The target was a putative heme oxygenase from the Terrabacteria group.

Target sequence: MTTLDVDSLSADAAPAFSERIKTETDAAHRETEQSRFVGALLGGELTTAGYAALLGQTYLVYTSLEEAGRTHADNELVAPFLSEDLLRVASLEADLEFLGGPNWRDELVALPATERYIARLKEVAFDWPAGFVAHHYLRYMGDLSGGQIIRRMLERAYGFETDGLRFYIFEGIPKPKPFKDDYRSNLDALQIPAEEQQRFIDEVNLAYRLNGDLFADLEGDIESYLVK

Starting nanobody binder, numbered sequentially along the chain: QLQLVESGGGLVQPGGSLRLSCEASGFTGDIFMYGWYRQAPGKQRELVAFILNTGTTNYADSVKGRFTISRDNAKNTVYLQMNSLRPEDTAIYYCAAWGLPGWIFIEYWGKGTPVTVSS

Every structure and binding effect described here was predicted by computation, not measured.

## Variant 1: T28->V

Binder T28, in the CDR1 loop, only grazed target H29. With T28->V, predicted binding was essentially unchanged. The valine made no steady contact, suggesting that this position contributed little, and the starting sequence remained the working design.

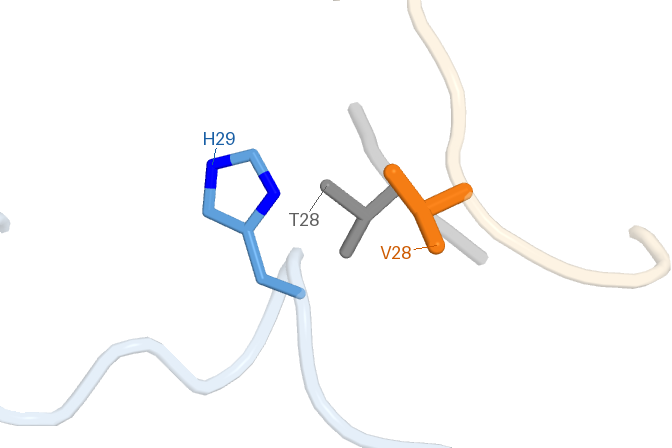
T28->V beside target H29, with the old side chain in gray, the new one in orange and the target in blue. The close-ups each come from a single predicted structure, whose polar contacts are dashed; only those that persist from model to model count as bonds in the text.

## Variant 2: F50->M

In CDR2, binder F50 rested against target M153. F50->M was predicted to make the binder stick about as before. Methionine reached both I149 and M153 of the target, and the backbone of binder T57 gained a hydrogen bond to target R156. Either hydrophobic side chain apparently suited this patch, and F50 was retained.

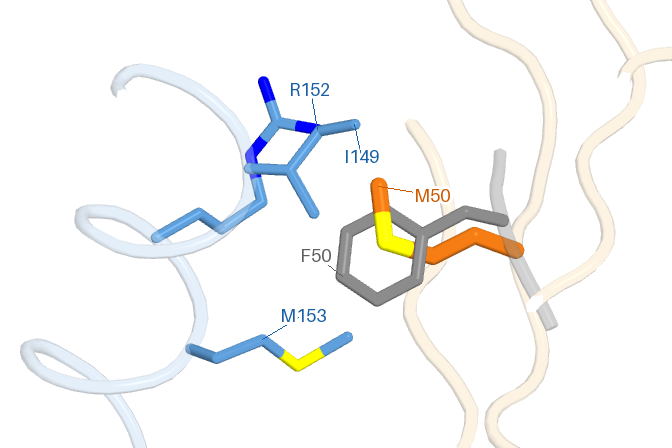
F50->M with target I149, R152 and M153.

## Variant 3: E107->D

Binder E107, in CDR3, formed a salt bridge with target K180. E107->D gave a tighter predicted binder and entered the working design.

Aspartate kept the salt bridge and added a backbone hydrogen bond to target K22. Elsewhere, the backbone of binder T57 bonded to target R156, while binder W103 lost its hydrogen bond to target Y168. The shorter side chain may have let the loop settle more favorably without giving up the charge pair.

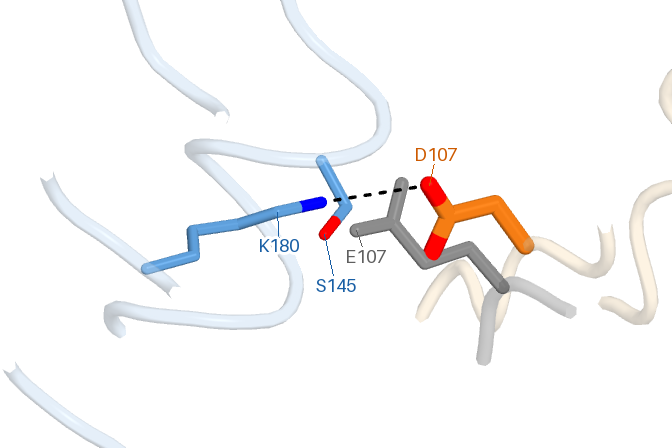
E107->D with target S145 and K180.

## Variant 4: W103->M

The bulky ring of binder W103, in CDR3, lay against target V38, I150 and F215. When W103->M was introduced, predicted binding improved, and the substitution was carried forward. Methionine kept target V38 and F215, left I150, and met E33 and S35. A smaller, more flexible residue probably fitted this space more easily.

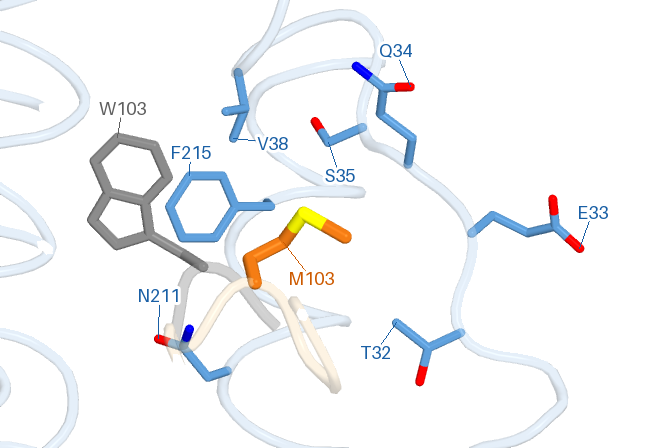
W103->M with target residues including E33, S35, V38 and F215.

## Variant 5: D107->S

Binder D107 now paired with target K180, hydrogen-bonded to S145 and held K22 through its own backbone. After D107->S, the binder was expected to bind far more loosely, so aspartate stayed.

Serine found no stable partner, the binder shifted on the target, and binder G102 lost its backbone hydrogen bonds to target N211 and G212. Since both acidic residues had paired with the lysine, the negative charge likely helped to anchor CDR3.

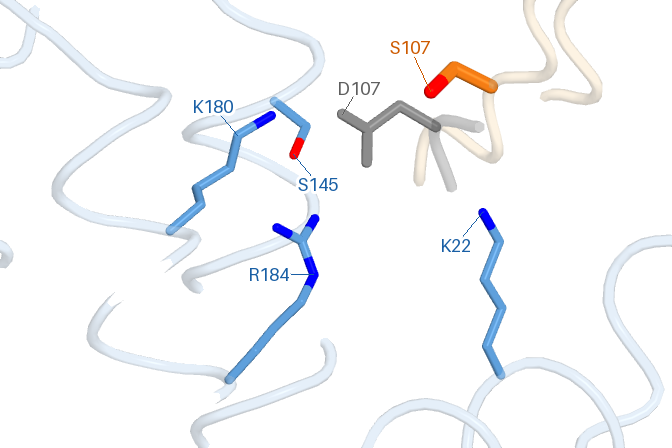
D107->S with target K22, S145, K180 and R184.

## Variant 6: M103->G

Binder M103 touched target E33, S35, V38 and F215. With M103->G, predicted binding improved, and glycine joined the working design.

Glycine only brushed target V38 and F215, and binder G102 lost its bond to target N211. However, binder F32, L52 and L100 gained contacts with target G39, L42 and V38, respectively. The trend from tryptophan to methionine to glycine suggested that bulk here hindered the fit of the surrounding loops.

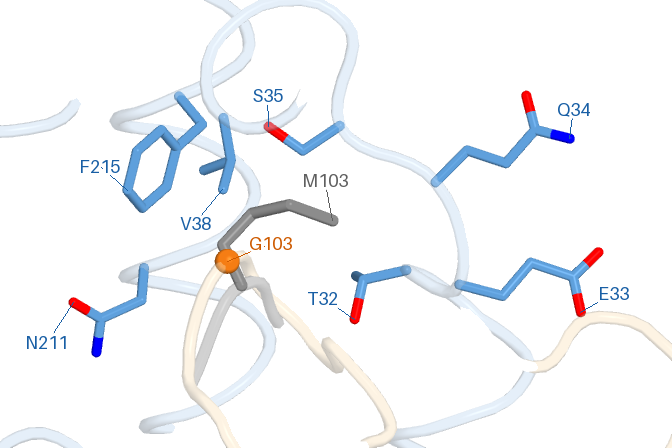
M103->G with target residues including E33, S35, V38 and F215.

## Variant 7: D30->Y and F32->N

In CDR1, binder D30 lightly touched target Q34, while binder F32 covered target V38, G39 and L42. Together, D30->Y and F32->N were predicted to make the binder stick much less tightly, and neither was kept.

Tyrosine met target H29, R30 and Q34, with a backbone hydrogen bond to Q34, but asparagine only grazed Q34. The binder moved, losing the hydrogen bond from its W98 to the target S145 backbone and the contact of its P101 with target Y208. Removing an aromatic ring from a hydrophobic patch was a plausible cause, although neither substitution was tested alone.

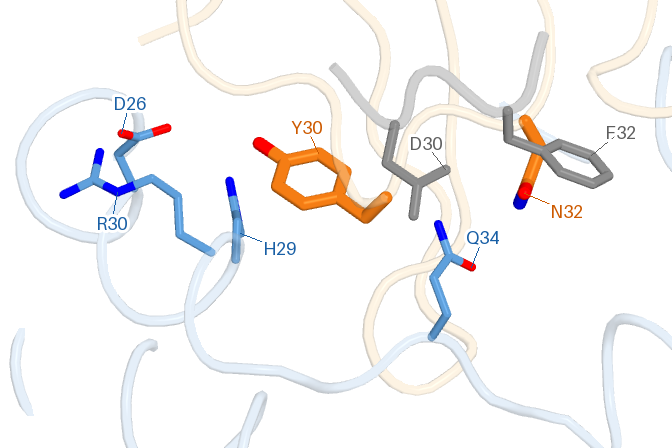
D30->Y and F32->N with target D26, H29, R30 and Q34, the old binder superimposed on the new pose.

## Variant 8: T56->I

Binder T56, in CDR2, made only glancing contact with target M153. T56->I gave a binder predicted to be about as tight as the working design, and it was not adopted. Isoleucine merely skimmed target G43 and M153, probably burying too little surface for its hydrophobicity to matter.

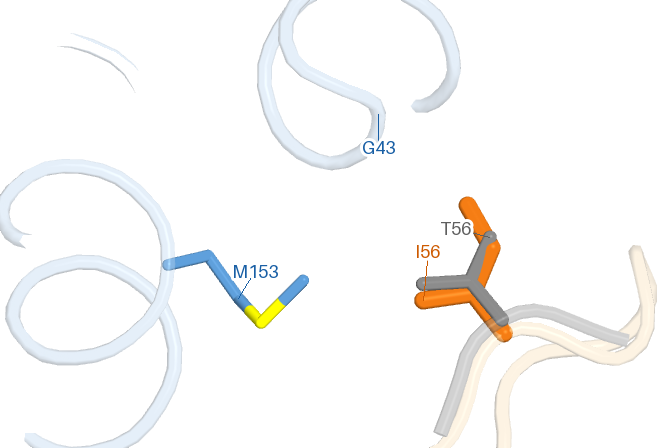
T56->I with target G43 and M153.

## Variant 9: F105->S

In CDR3, binder F105 lay across target S145, G146 and I150. When F105->S was introduced, predicted binding weakened sharply, so phenylalanine stayed.

Serine scarcely reached target G142, S145 and G146. Some packing was gained elsewhere, but binder W98 lost its hydrogen bond to the target S145 backbone. Glycines leave a shallow hollow on a helix, which the flat ring probably filled as a small polar side chain could not.

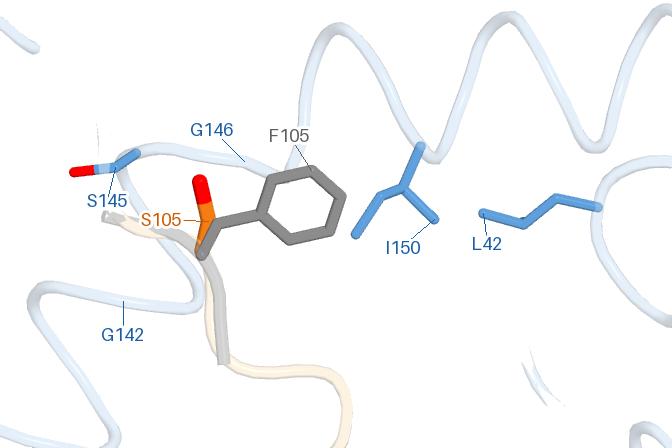
F105->S with target L42, G142, S145, G146 and I150.

## Variant 10: Y34->M

Binder Y34, in CDR1, had no lasting contact with the target. After Y34->M, the binder was expected to bind as before. Methionine was equally disengaged, which likely explained the result, and tyrosine was retained.

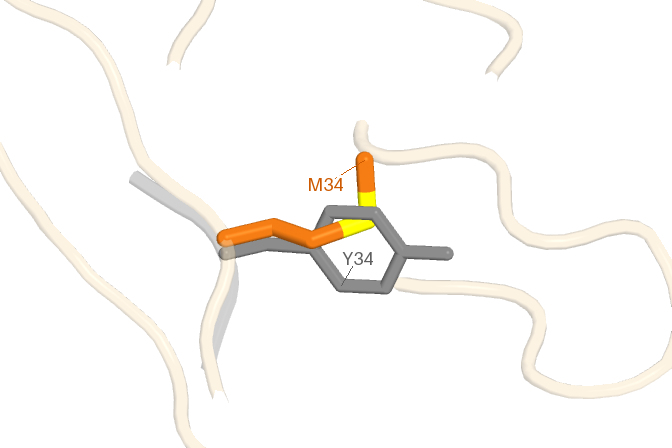
Y34->M, with no target residue near enough to be drawn.

## Variant 11: G99->L and L100->I

In CDR3, binder G99 had no steady partner, while binder L100 leaned on target V38. With G99->L and L100->I, predicted binding was essentially unchanged, and neither was carried forward.

L99 brushed target Q34, and I100 contacted target Q34, S35 and V38 and made a backbone hydrogen bond to Q34. Binder P101 reached target T32, but binder I106 left target K22. The added contacts brought no predicted benefit, for reasons that remained unclear.

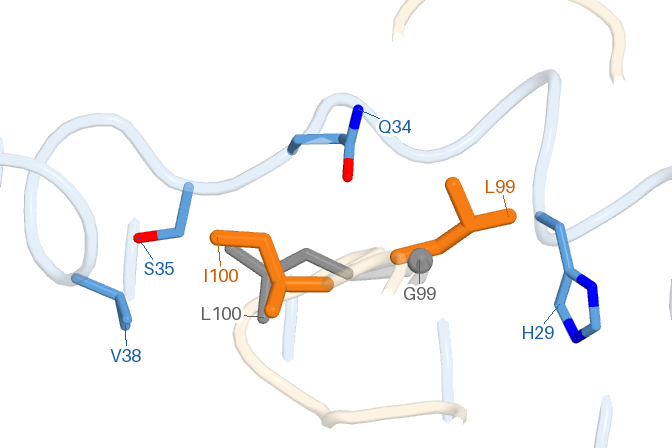
G99->L and L100->I with target H29, Q34, S35 and V38.

## Variant 12: M33->I and T56->I

Binder M33, in CDR1, sat against target I149, and binder T56 grazed target M153. Together, M33->I and T56->I were predicted to make the binder stick more tightly, and both entered the working design.

I33 kept the contact with target I149, while I56 only skimmed target G43, M153 and R156. Binder L47 now met target Q148, and binder F50 and N58 met target R152, although binder F32 left target G39. Because T56->I alone had been neutral, M33->I was the likelier cause, by itself or through the pairing. Its shorter, branched side chain may have let this face of the binder approach the helix more closely.

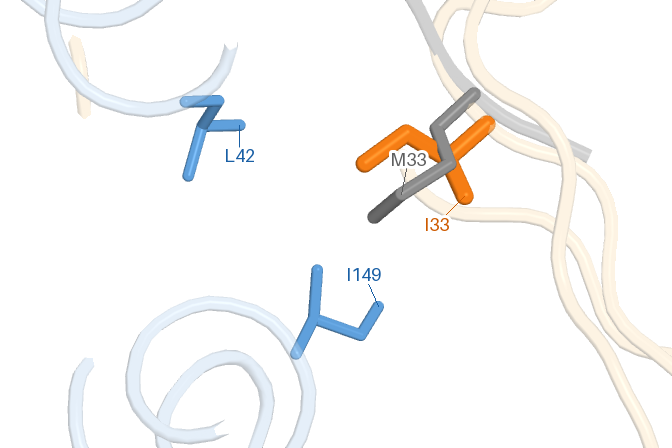
M33->I with target L42 and I149.

## Variant 13: G102->I

Binder G102, in CDR3, was hydrogen-bonded backbone to backbone with target G212. G102->I gave a far looser predicted binder, and glycine was kept.

Isoleucine pressed against target N211 and F215, and the binder changed position. In its framework, Y37 lost a hydrogen bond to target Q148, and R45 parted from target K177. The close approach of the backbones probably left no room for a branched side chain.

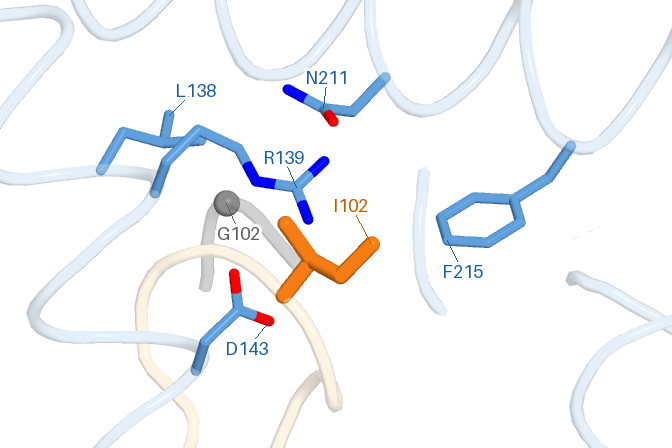
G102->I with target L138, R139, D143, N211 and F215, the old binder superimposed on the new pose.

## Variant 14: Y59->R

In CDR2, the backbone of binder Y59 hydrogen-bonded to target R152. When Y59->R was introduced, predicted binding was left essentially unchanged, and tyrosine stayed. Arginine lost that bond and only brushed target R152, suggesting that the interaction was dispensable.

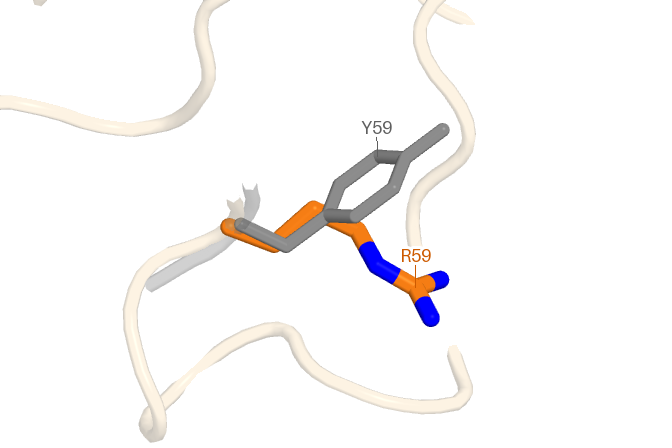
Y59->R, with no target residue near enough to be drawn.

## The resulting design

The best design was variant 12, which differed from the start by M33->I, T56->I, W103->G and E107->D. It was predicted to bind far better than the starting nanobody, and its interface was modelled with confidence.

Final sequence: QLQLVESGGGLVQPGGSLRLSCEASGFTGDIFIYGWYRQAPGKQRELVAFILNTGITNYADSVKGRFTISRDNAKNTVYLQMNSLRPEDTAIYYCAAWGLPGGIFIDYWGKGTPVTVSS

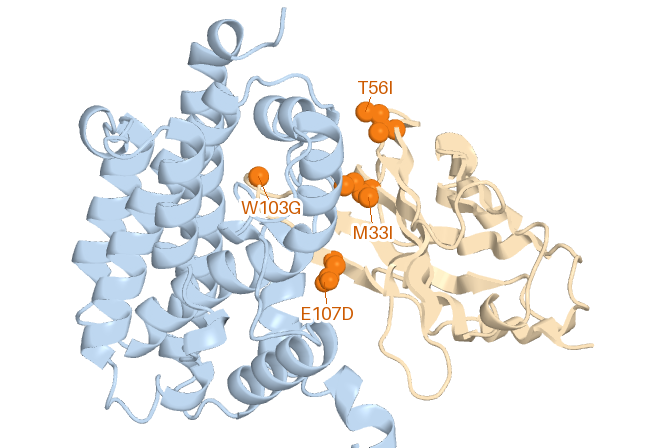
The final complex, with the target in pale blue, the binder in pale orange and the side chains that differ from the start as orange spheres.

## What the predictions favored

CDR3 carried much of the modelled interface. The predictions favored an aromatic ring at binder position 105, over target G146 and I150, and an acid at 107, preferably aspartate, opposite target K180. They favored glycine at binder position 102, against the target backbone, and at 103, where less bulk fared better. Binder W98, P101 and I104 also engaged the target but were never varied.

Outside CDR3, the predictions favored hydrophobic binder residues: probably phenylalanine at 32 near target L42 and isoleucine at 33 against target I149, with phenylalanine or methionine at 50 beside target M153. Binder Y37 and N58 added hydrogen bonds to target Q148 and R152, while binder positions 28, 34, 56 and 59 tolerated the substitutions tried. The changes to avoid were adding bulk at 102 or 103, removing the ring at 105 or the charge at 107, and combining D30->Y with F32->N.